# A helical minibinder against the FliS chaperone

A lone tryptophan near the C-terminus marks this site on FliS, a flagellar secretion chaperone from Sphingomonadales. The binder is a 64-residue, three-helix miniprotein. All structures and binding effects here are computed, not measured.

Target sequence: MTAQRARQSYATVDSSTRTEQASPHRLIELLYDELLSCLRQAGIAIANGDLEMKSGRLSKALSIVHGLESGLDFTRGGEVARTLGDVYASVRRKVIAAGSDMDPAGLAEAADAIEGIADAWKQIRP

Starting binder: SLSEEFSDYYNENIDKYDELQEEFIEAKENGASIKELAKLAAALQIFFFKDPESFAEIALELLE

Predicted complex (target, then binder):
């Protein structure tokens, strides 16, 4: 076992204790909440002229969107997967545009779309 | 393991799958907006993840 694996195992033991208690539903819920947080903080950063925070928050948002997109199975999911993929692609475009145009309006639209999805996701848990 | 817990959740909830999928199809045939369809698709997404175990690992890294 390499030193990198041992360090990951130590962090994974801390995370896997919390993660062994976290349901798959909860993990996805947390991803949506973190994405919303990043989009909203990026909007604030643009309004304040804080370019460093803007870049950090938009970069994190893109990583989360990419992760969500990469999980979609278009063969098995068909139109269901395509519908989600279209929303995620729209969010990605708005995040990229906000970074270059310093215009937070697209971020608000992206956050509204993700919030609707996140609320629907939360409501299916009994 | 986390991968096993993710698979167990998926399998334990598969019976909701048919009901939600029928709802999505009906909504699309009735001309529901992209927003309405996306909410139904979100409810179904776990059943169509390409590799749920790998997704769980990615999710943990993104939340760190």
């Amino acid at each position: 076992m390499t030193a990198q694996r041992a360090r990951q195992s130590y962090a994974t033991v801390d995370s896997s204790t919390r993660t062994e208690q976290a349901s798959p539903h909860r993990l996805i819920e947390l991803l949506y909440d973190e994405l919303l947080s990043c989009l909203r903080q990026a909007g604030i950063a643009i309004a304040n002229g804080d370019l460093e925070m803007k870049s950090g928050r938009l970069s994190k948002a893109l990583s989360i969107v990419h992760g969500l997109e990469s999980g979609l199975d278009f063969t098995r999911g068909g139109e269901v997967a395509r519908t989600l993929g279209d929303v995620y692609a729209s969010v990605r475009r708005k995040v990229i545009a906000a970074g270059s145009d310093m215009d937070p309006a697209g971020l608000a639209e992206a956050a509204d779309a993700i919030e609707g999805i996140a609320d629907a996701w939360k409501q299916i848990r009994p | 393991s986390l991968s096993e817990e993710f698979s167990d959740y998926y399998n334990e909830n598969i019976d909701k799958y048919d009901e939600l999928q029928e709802e999505f199809i009906e909504a699309k045939e009735n001309g529901a907006s992209i927003k309405e369809l996306a909410k139904l698709a979100a409810a179904l997404q776990i059943f169509f993840f390409k590799d749920p175990e790998s997704f769980a690992e990615i999710a943990l890294e993104l939340l760190e």

The binder's second helix lies along target V80, L84, I117 and the tryptophan, W121. Its third helix covers target L27, I28 and L31, and its first reaches target P24 and E79. Each mutant is built on, and compared with, the parent, the best design so far.

## Q45A and F48L

The predicted grip of the Q45A/F48L mutant on the target loosens sharply. In the parent's second helix, Q45 hydrogen-bonds to target Y32 and touches L84 and W121, while F48 rests against target R76, G77 and V80. The mutant cannot be placed reliably. Losing a polar anchor and an aromatic ring together may be too much.

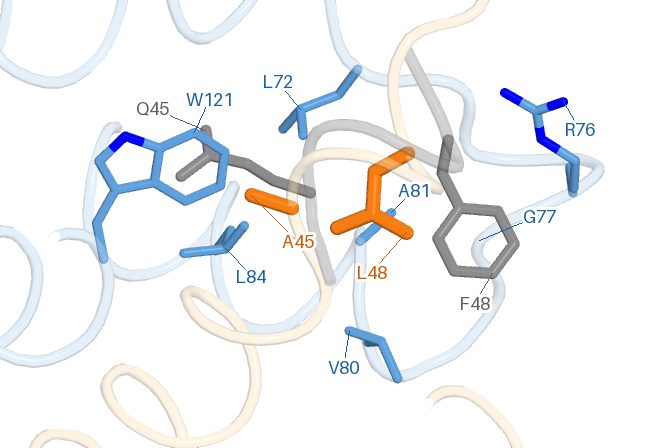
Binder Q45A and F48L near target R76, V80, L84 and W121, with old side chains gray, new ones orange and target residues blue. Dashes in these pictures mark polar contacts in a single prediction; only those that persist from model to model count as bonds in the text.

## L2K and L44F

The predicted affinity of L2K/L44F comes out behind the parent's. At the binder's N-terminus, lysine replaces a marginal leucine contact with hydrogen bonds to the backbone of target E20 and A22. In helix 2, however, F44 loses leucine's contact with target V80, and neighbouring Q45 lets go of target Y32. The disturbance there may outweigh the new bonds.

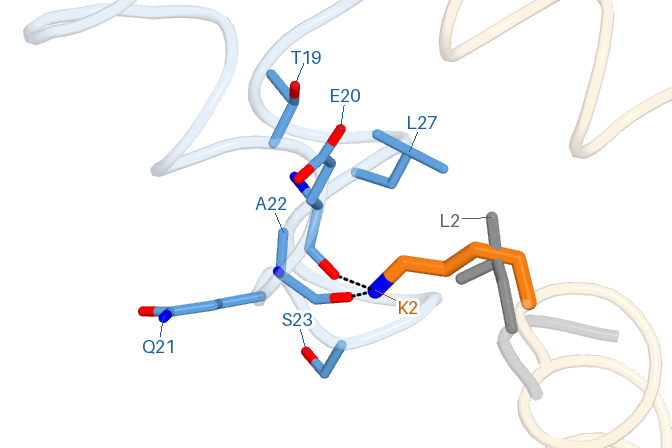
Binder L2K beside target E20, A22 and L27.

## F55I and L63F

Were the binder to take on F55I and L63F, the expected result would be a loss of binding. Both helix 3 residues touch target L31 in the parent, and neither does afterwards. I55 keeps target I28 and adds G71, while F63 keeps L30. Hydrophobicity alone seems insufficient without the shape to cover L31.

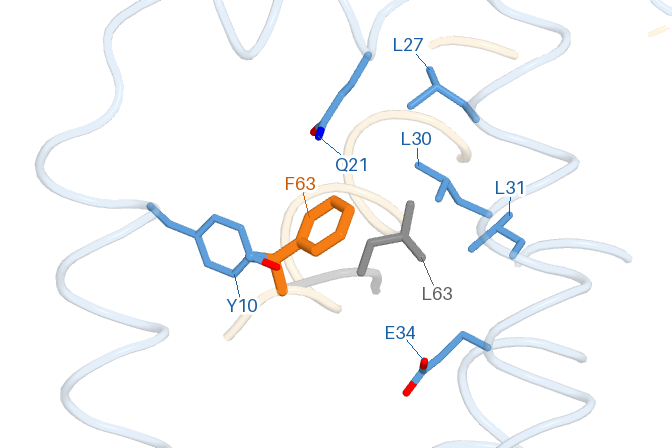
Binder L63F near target L27, L30 and L31.

## L2S and A38D

With L2S and A38D in place, the model engages the target worse than the parent does. Serine, like leucine, only grazes the target. In helix 2, residue 38 trades target I117 for V87, and the salt bridge from binder K35 to target D112 disappears. A carboxylate plausibly suits this nonpolar patch poorly.

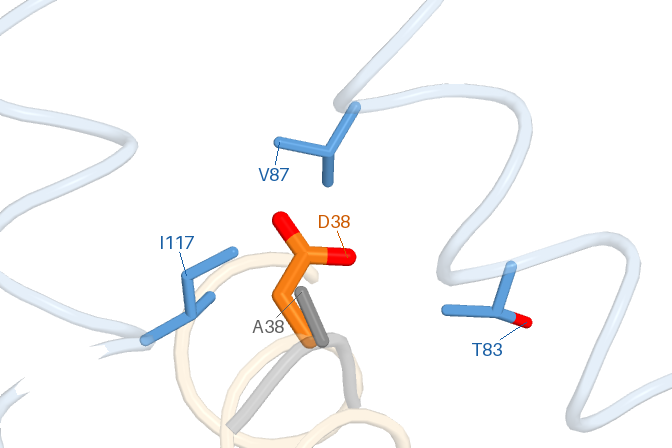
Binder A38D among target T83, V87 and I117.

## F24L and I58S

As for F24L and I58S, the binder is predicted to bind far worse. F24, in helix 1, lies across target E79, V80 and T83, whereas I58, in helix 3, only brushes target G67. No dependable bound arrangement emerges. The lost ring is the more obvious suspect, though serine could also destabilize its helix.

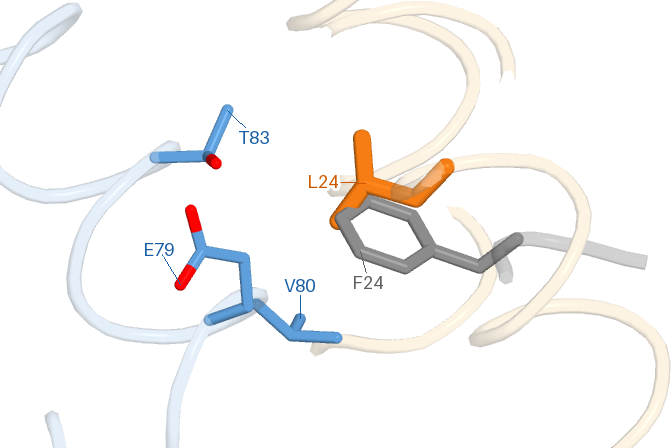
Binder F24L facing target E79, V80 and T83.

## F49H and E64S

The modelled grip of F49H/E64S neither tightens nor loosens. In the loop after helix 2, residue 49 shifts from target I28 to G71, and binder F48 and K50 pick up target L72. The terminal serine gives up only a faint contact with target S15. Both positions appear tolerant, but the parent stays.

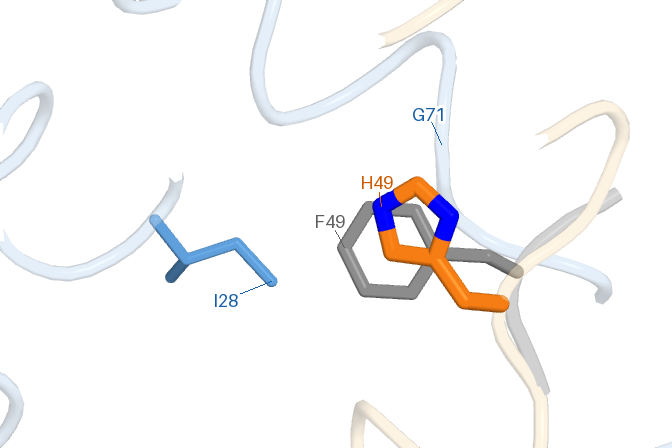
Binder F49H near target I28 and G71.

## F6Q and K35F

The computed affinity of F6Q/K35F comes out about even with the parent's. Glutamine in helix 1 loses the contact with target P24. In helix 2, F35 exchanges the salt bridge to target D112 for nonpolar contact with V87 and A113. Gains and losses may cancel, and neither mutation is kept.

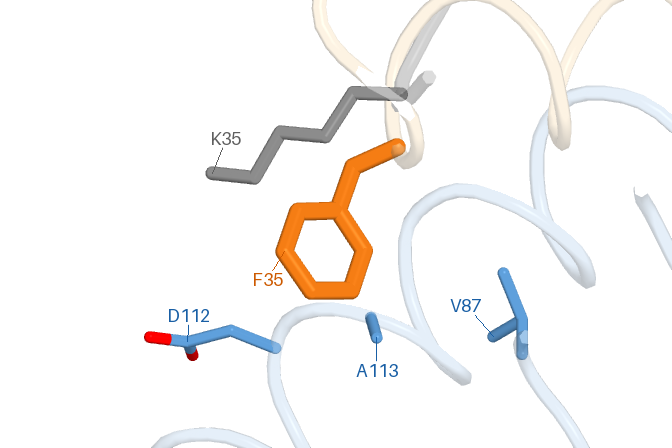
Binder K35F near target V87, D112 and A113.

## L2Y

Were the binder to take on L2Y, the predicted result would be an improvement in binding. Leucine only skims target A22 and L27, but tyrosine hydrogen-bonds to the A22 backbone and settles against P24 and L27. Binder L63 also gains a backbone hydrogen bond to target R18. Tyrosine probably helps by pairing a polar tip with a broad ring, a combination that lysine and serine lack. This mutant becomes the parent.

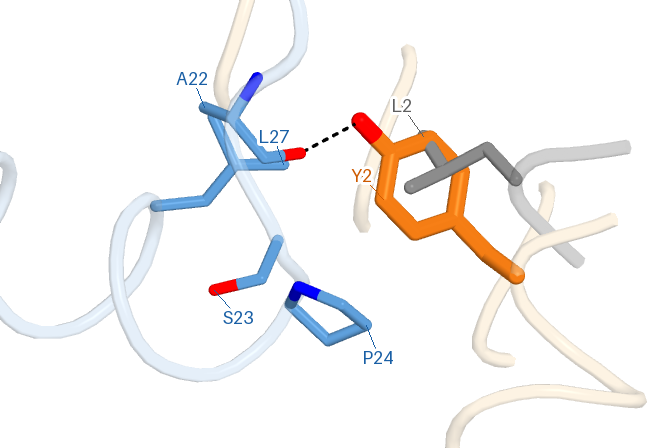
Binder L2Y beside target A22, P24 and L27, with the old binder laid onto the new pose.

## E5H and L62F

With E5H and L62F in place, predicted engagement is worse than the parent's. H5, in helix 1, keeps target P24 and adds R18, but binder Y2 slips off P24. In helix 3, F62 loses target L31 and the backbone hydrogen bond to target K60, keeping S63 and picking up I64. The ring may fit poorly where leucine reaches L31.

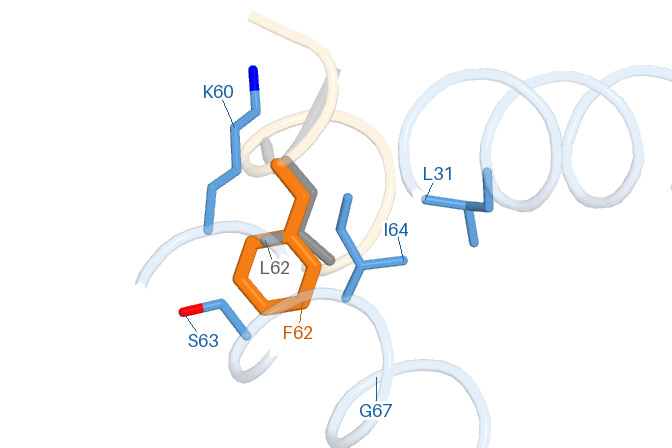
Binder L62F near target L31, K60, S63 and I64.

## L37N and K39I

As for L37N and K39I, the modelled binder ends up binding far worse. Residue 37 still grazes target T83, and residue 39 still lies against target G116 and A120, so the contacts do not explain the drop. Both new residues favor helices less than the old ones, which might weaken helix 2.

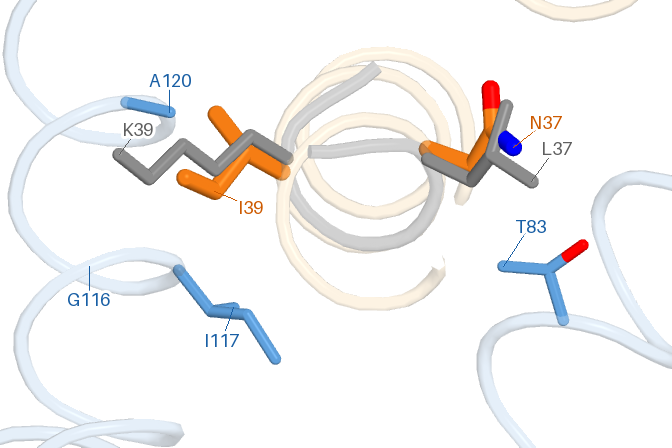
Binder L37N and K39I near target T83, G116 and A120.

## A38H

The predicted grip of the A38H mutant loosens. Like aspartate, histidine leaves target I117 for V87, and binder A41 loses target V80. The larger side chain may keep helix 2 from sitting close.

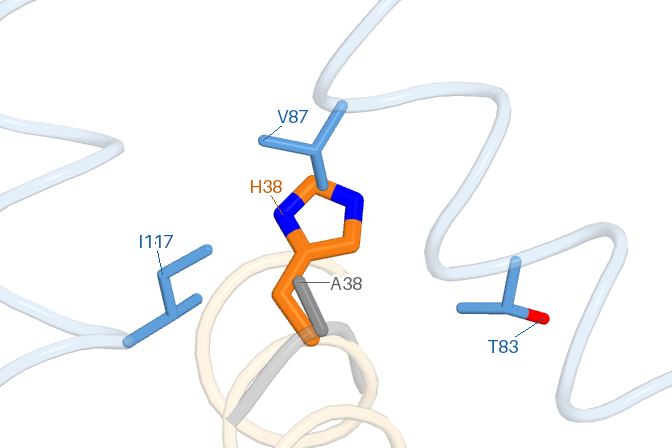
Binder A38H among target T83, V87 and I117.

## A38L

The computed affinity of A38L comes out behind the parent's. Leucine also swaps target I117 for V87. Binder Q45 gains a hydrogen bond to target Y88, but binder F24, K39 and A41 lose target T83, G116 and V80, respectively. With charged, aromatic and aliphatic replacements behaving alike, size is the likeliest problem.

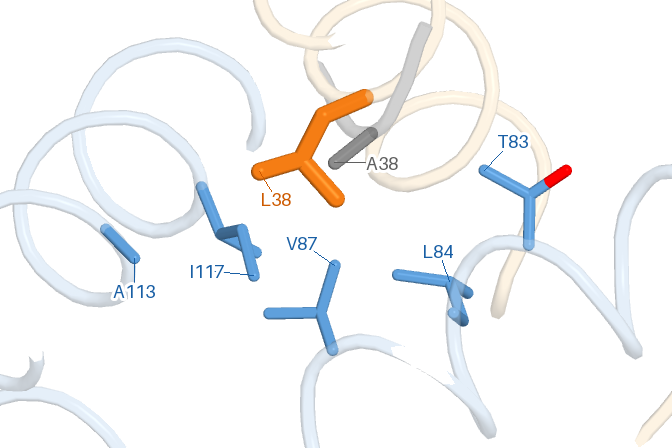
Binder A38L near target L84, V87 and I117.

## I46P

Were the binder to take on I46P, the model would show a loss of binding. Proline still touches target W121, but adjacent binder F47 loses its backbone hydrogen bond to target R76. Lacking an amide hydrogen, proline may distort the end of helix 2.

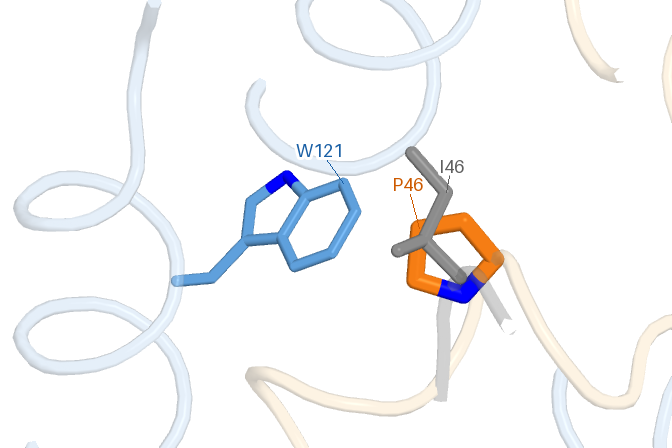
Binder I46P against target W121.

## F49I and I58K

With F49I and I58K in place, the target is predicted to be engaged better than by the parent. The loop residue gives up target I28 and only skims G71, D73 and R76, while K58 remains marginal beside target G67. Binder I46 gains target P24, but other contacts fade, so the interface offers no clear explanation. Both mutations are carried forward.

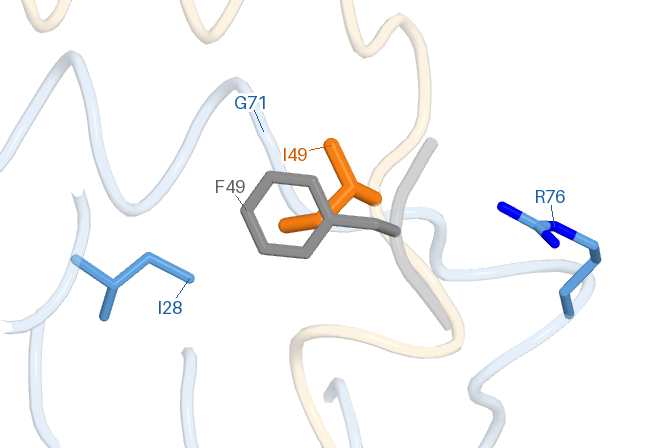
Binder F49I near target I28, G71 and R76.

## I46P on the F49I/I58K parent

As for I46P in this background, the binder is expected to end up binding worse. Isoleucine here spans target P24 and W121, whereas proline retains only W121. Binder A41 also loses target T83. Both proline mutants are consistent with a need for regular helical geometry.

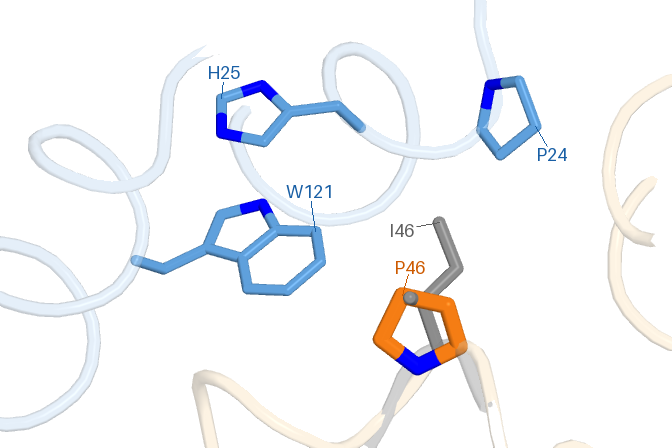
Binder I46P near target P24, H25 and W121.

## Q45A and F48T

The modelled grip of Q45A/F48T loosens. A45 touches target W121 but loses I28, L84 and the hydrogen bond to Y32. T48 keeps the backbone hydrogen bond with target D73 and the contact with A81, yet leaves R76, G77 and V80. Smaller side chains apparently underfill this region, although Q45A is never tested alone.

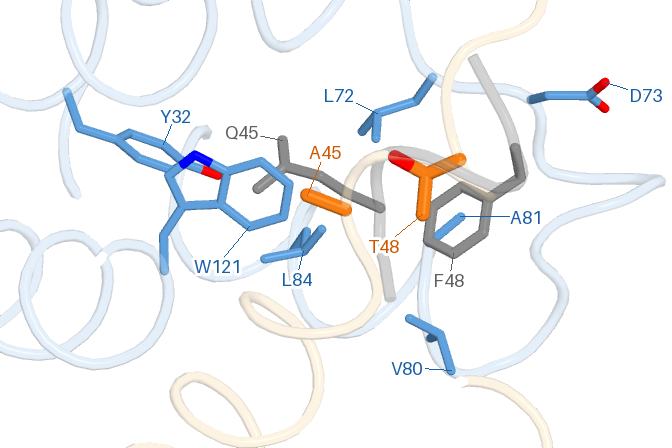
Binder Q45A and F48T near target Y32, D73, V80, L84 and W121.

## A43L and F48Y

The predicted affinity of A43L/F48Y comes out ahead of the parent's. In helix 2, alanine reaches only target I124, while leucine also covers A120 and W121. Y48 keeps a ring against target R76, G77 and V80, lets go of A81, and hydrogen-bonds through the backbone with R76 instead of D73. Fuller nonpolar coverage is a plausible cause, but either mutation could contribute. The pair joins the parent.

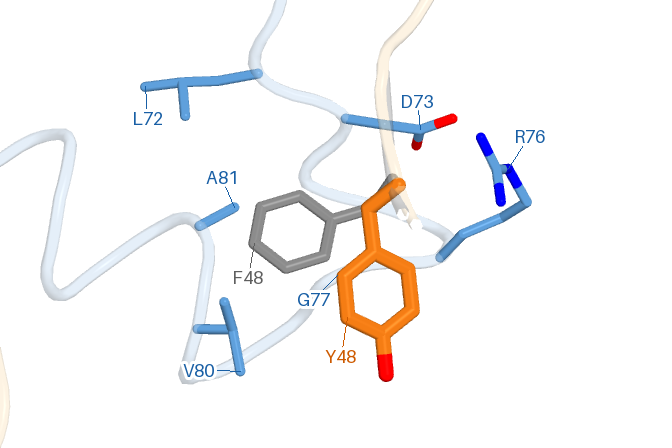
Binder F48Y near target D73, R76, G77 and V80.

## F6Y and A42G

Were the binder to take on F6Y and A42G, the computed result would be weaker binding. Y6 only brushes target P24, and G42 loses alanine's firm contact with target I117. Since an earlier mutant tolerates losing the P24 contact at position 6, suspicion falls on glycine, which removes a methyl group and makes helix 2 more flexible.

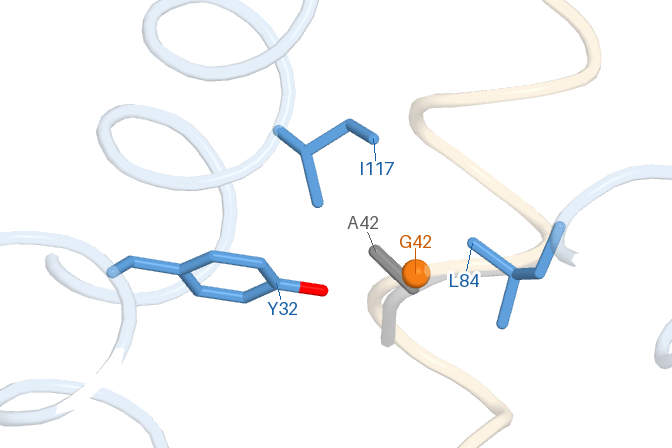
Binder A42G near target Y32, L84 and I117.

## What the target wants

The best design carries L2Y, A43L, F48Y, F49I and I58K. It is predicted to bind far better than the starting binder, with a confidently modelled interface.

Final binder: SYSEEFSDYYNENIDKYDELQEEFIEAKENGASIKELAKLAALLQIFYIKDPESFAEKALELLE

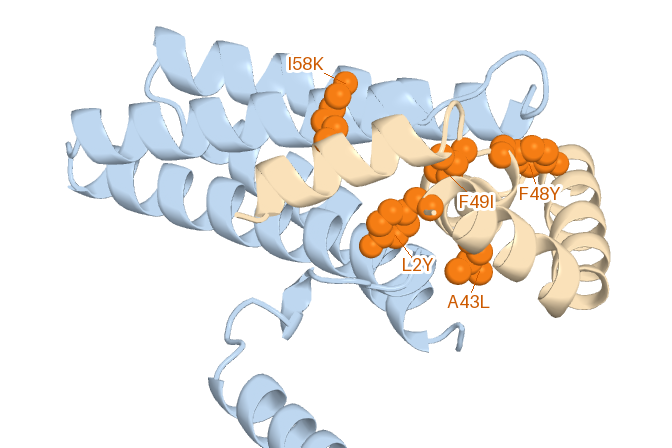
The final complex, with the target pale blue, the binder pale orange and side chains that differ from the start as orange spheres.

The predictions favor a closely seated second helix, with small alanines at binder positions 38 and 42 against target I117 and larger aliphatic residues at 43 and 46 around target W121. They also favor keeping binder Q45 for its bond to target Y32, and aromatic rings at binder 24 and 48 flanking target V80. In helix 3, binder F55, L62 and L63 are the preferred cover for target L31. Most of these preferences rest on paired mutations. The clearest single gain is tyrosine at binder position 2, which joins a hydrogen bond to target A22 with contact to L27.

Binder positions 35, 49 and 64 appear more forgiving. The predictions argue against anything larger than alanine at 38, proline at 46 and probably glycine at 42, as well as against combining L37N with K39I or shrinking 45 and 48 together.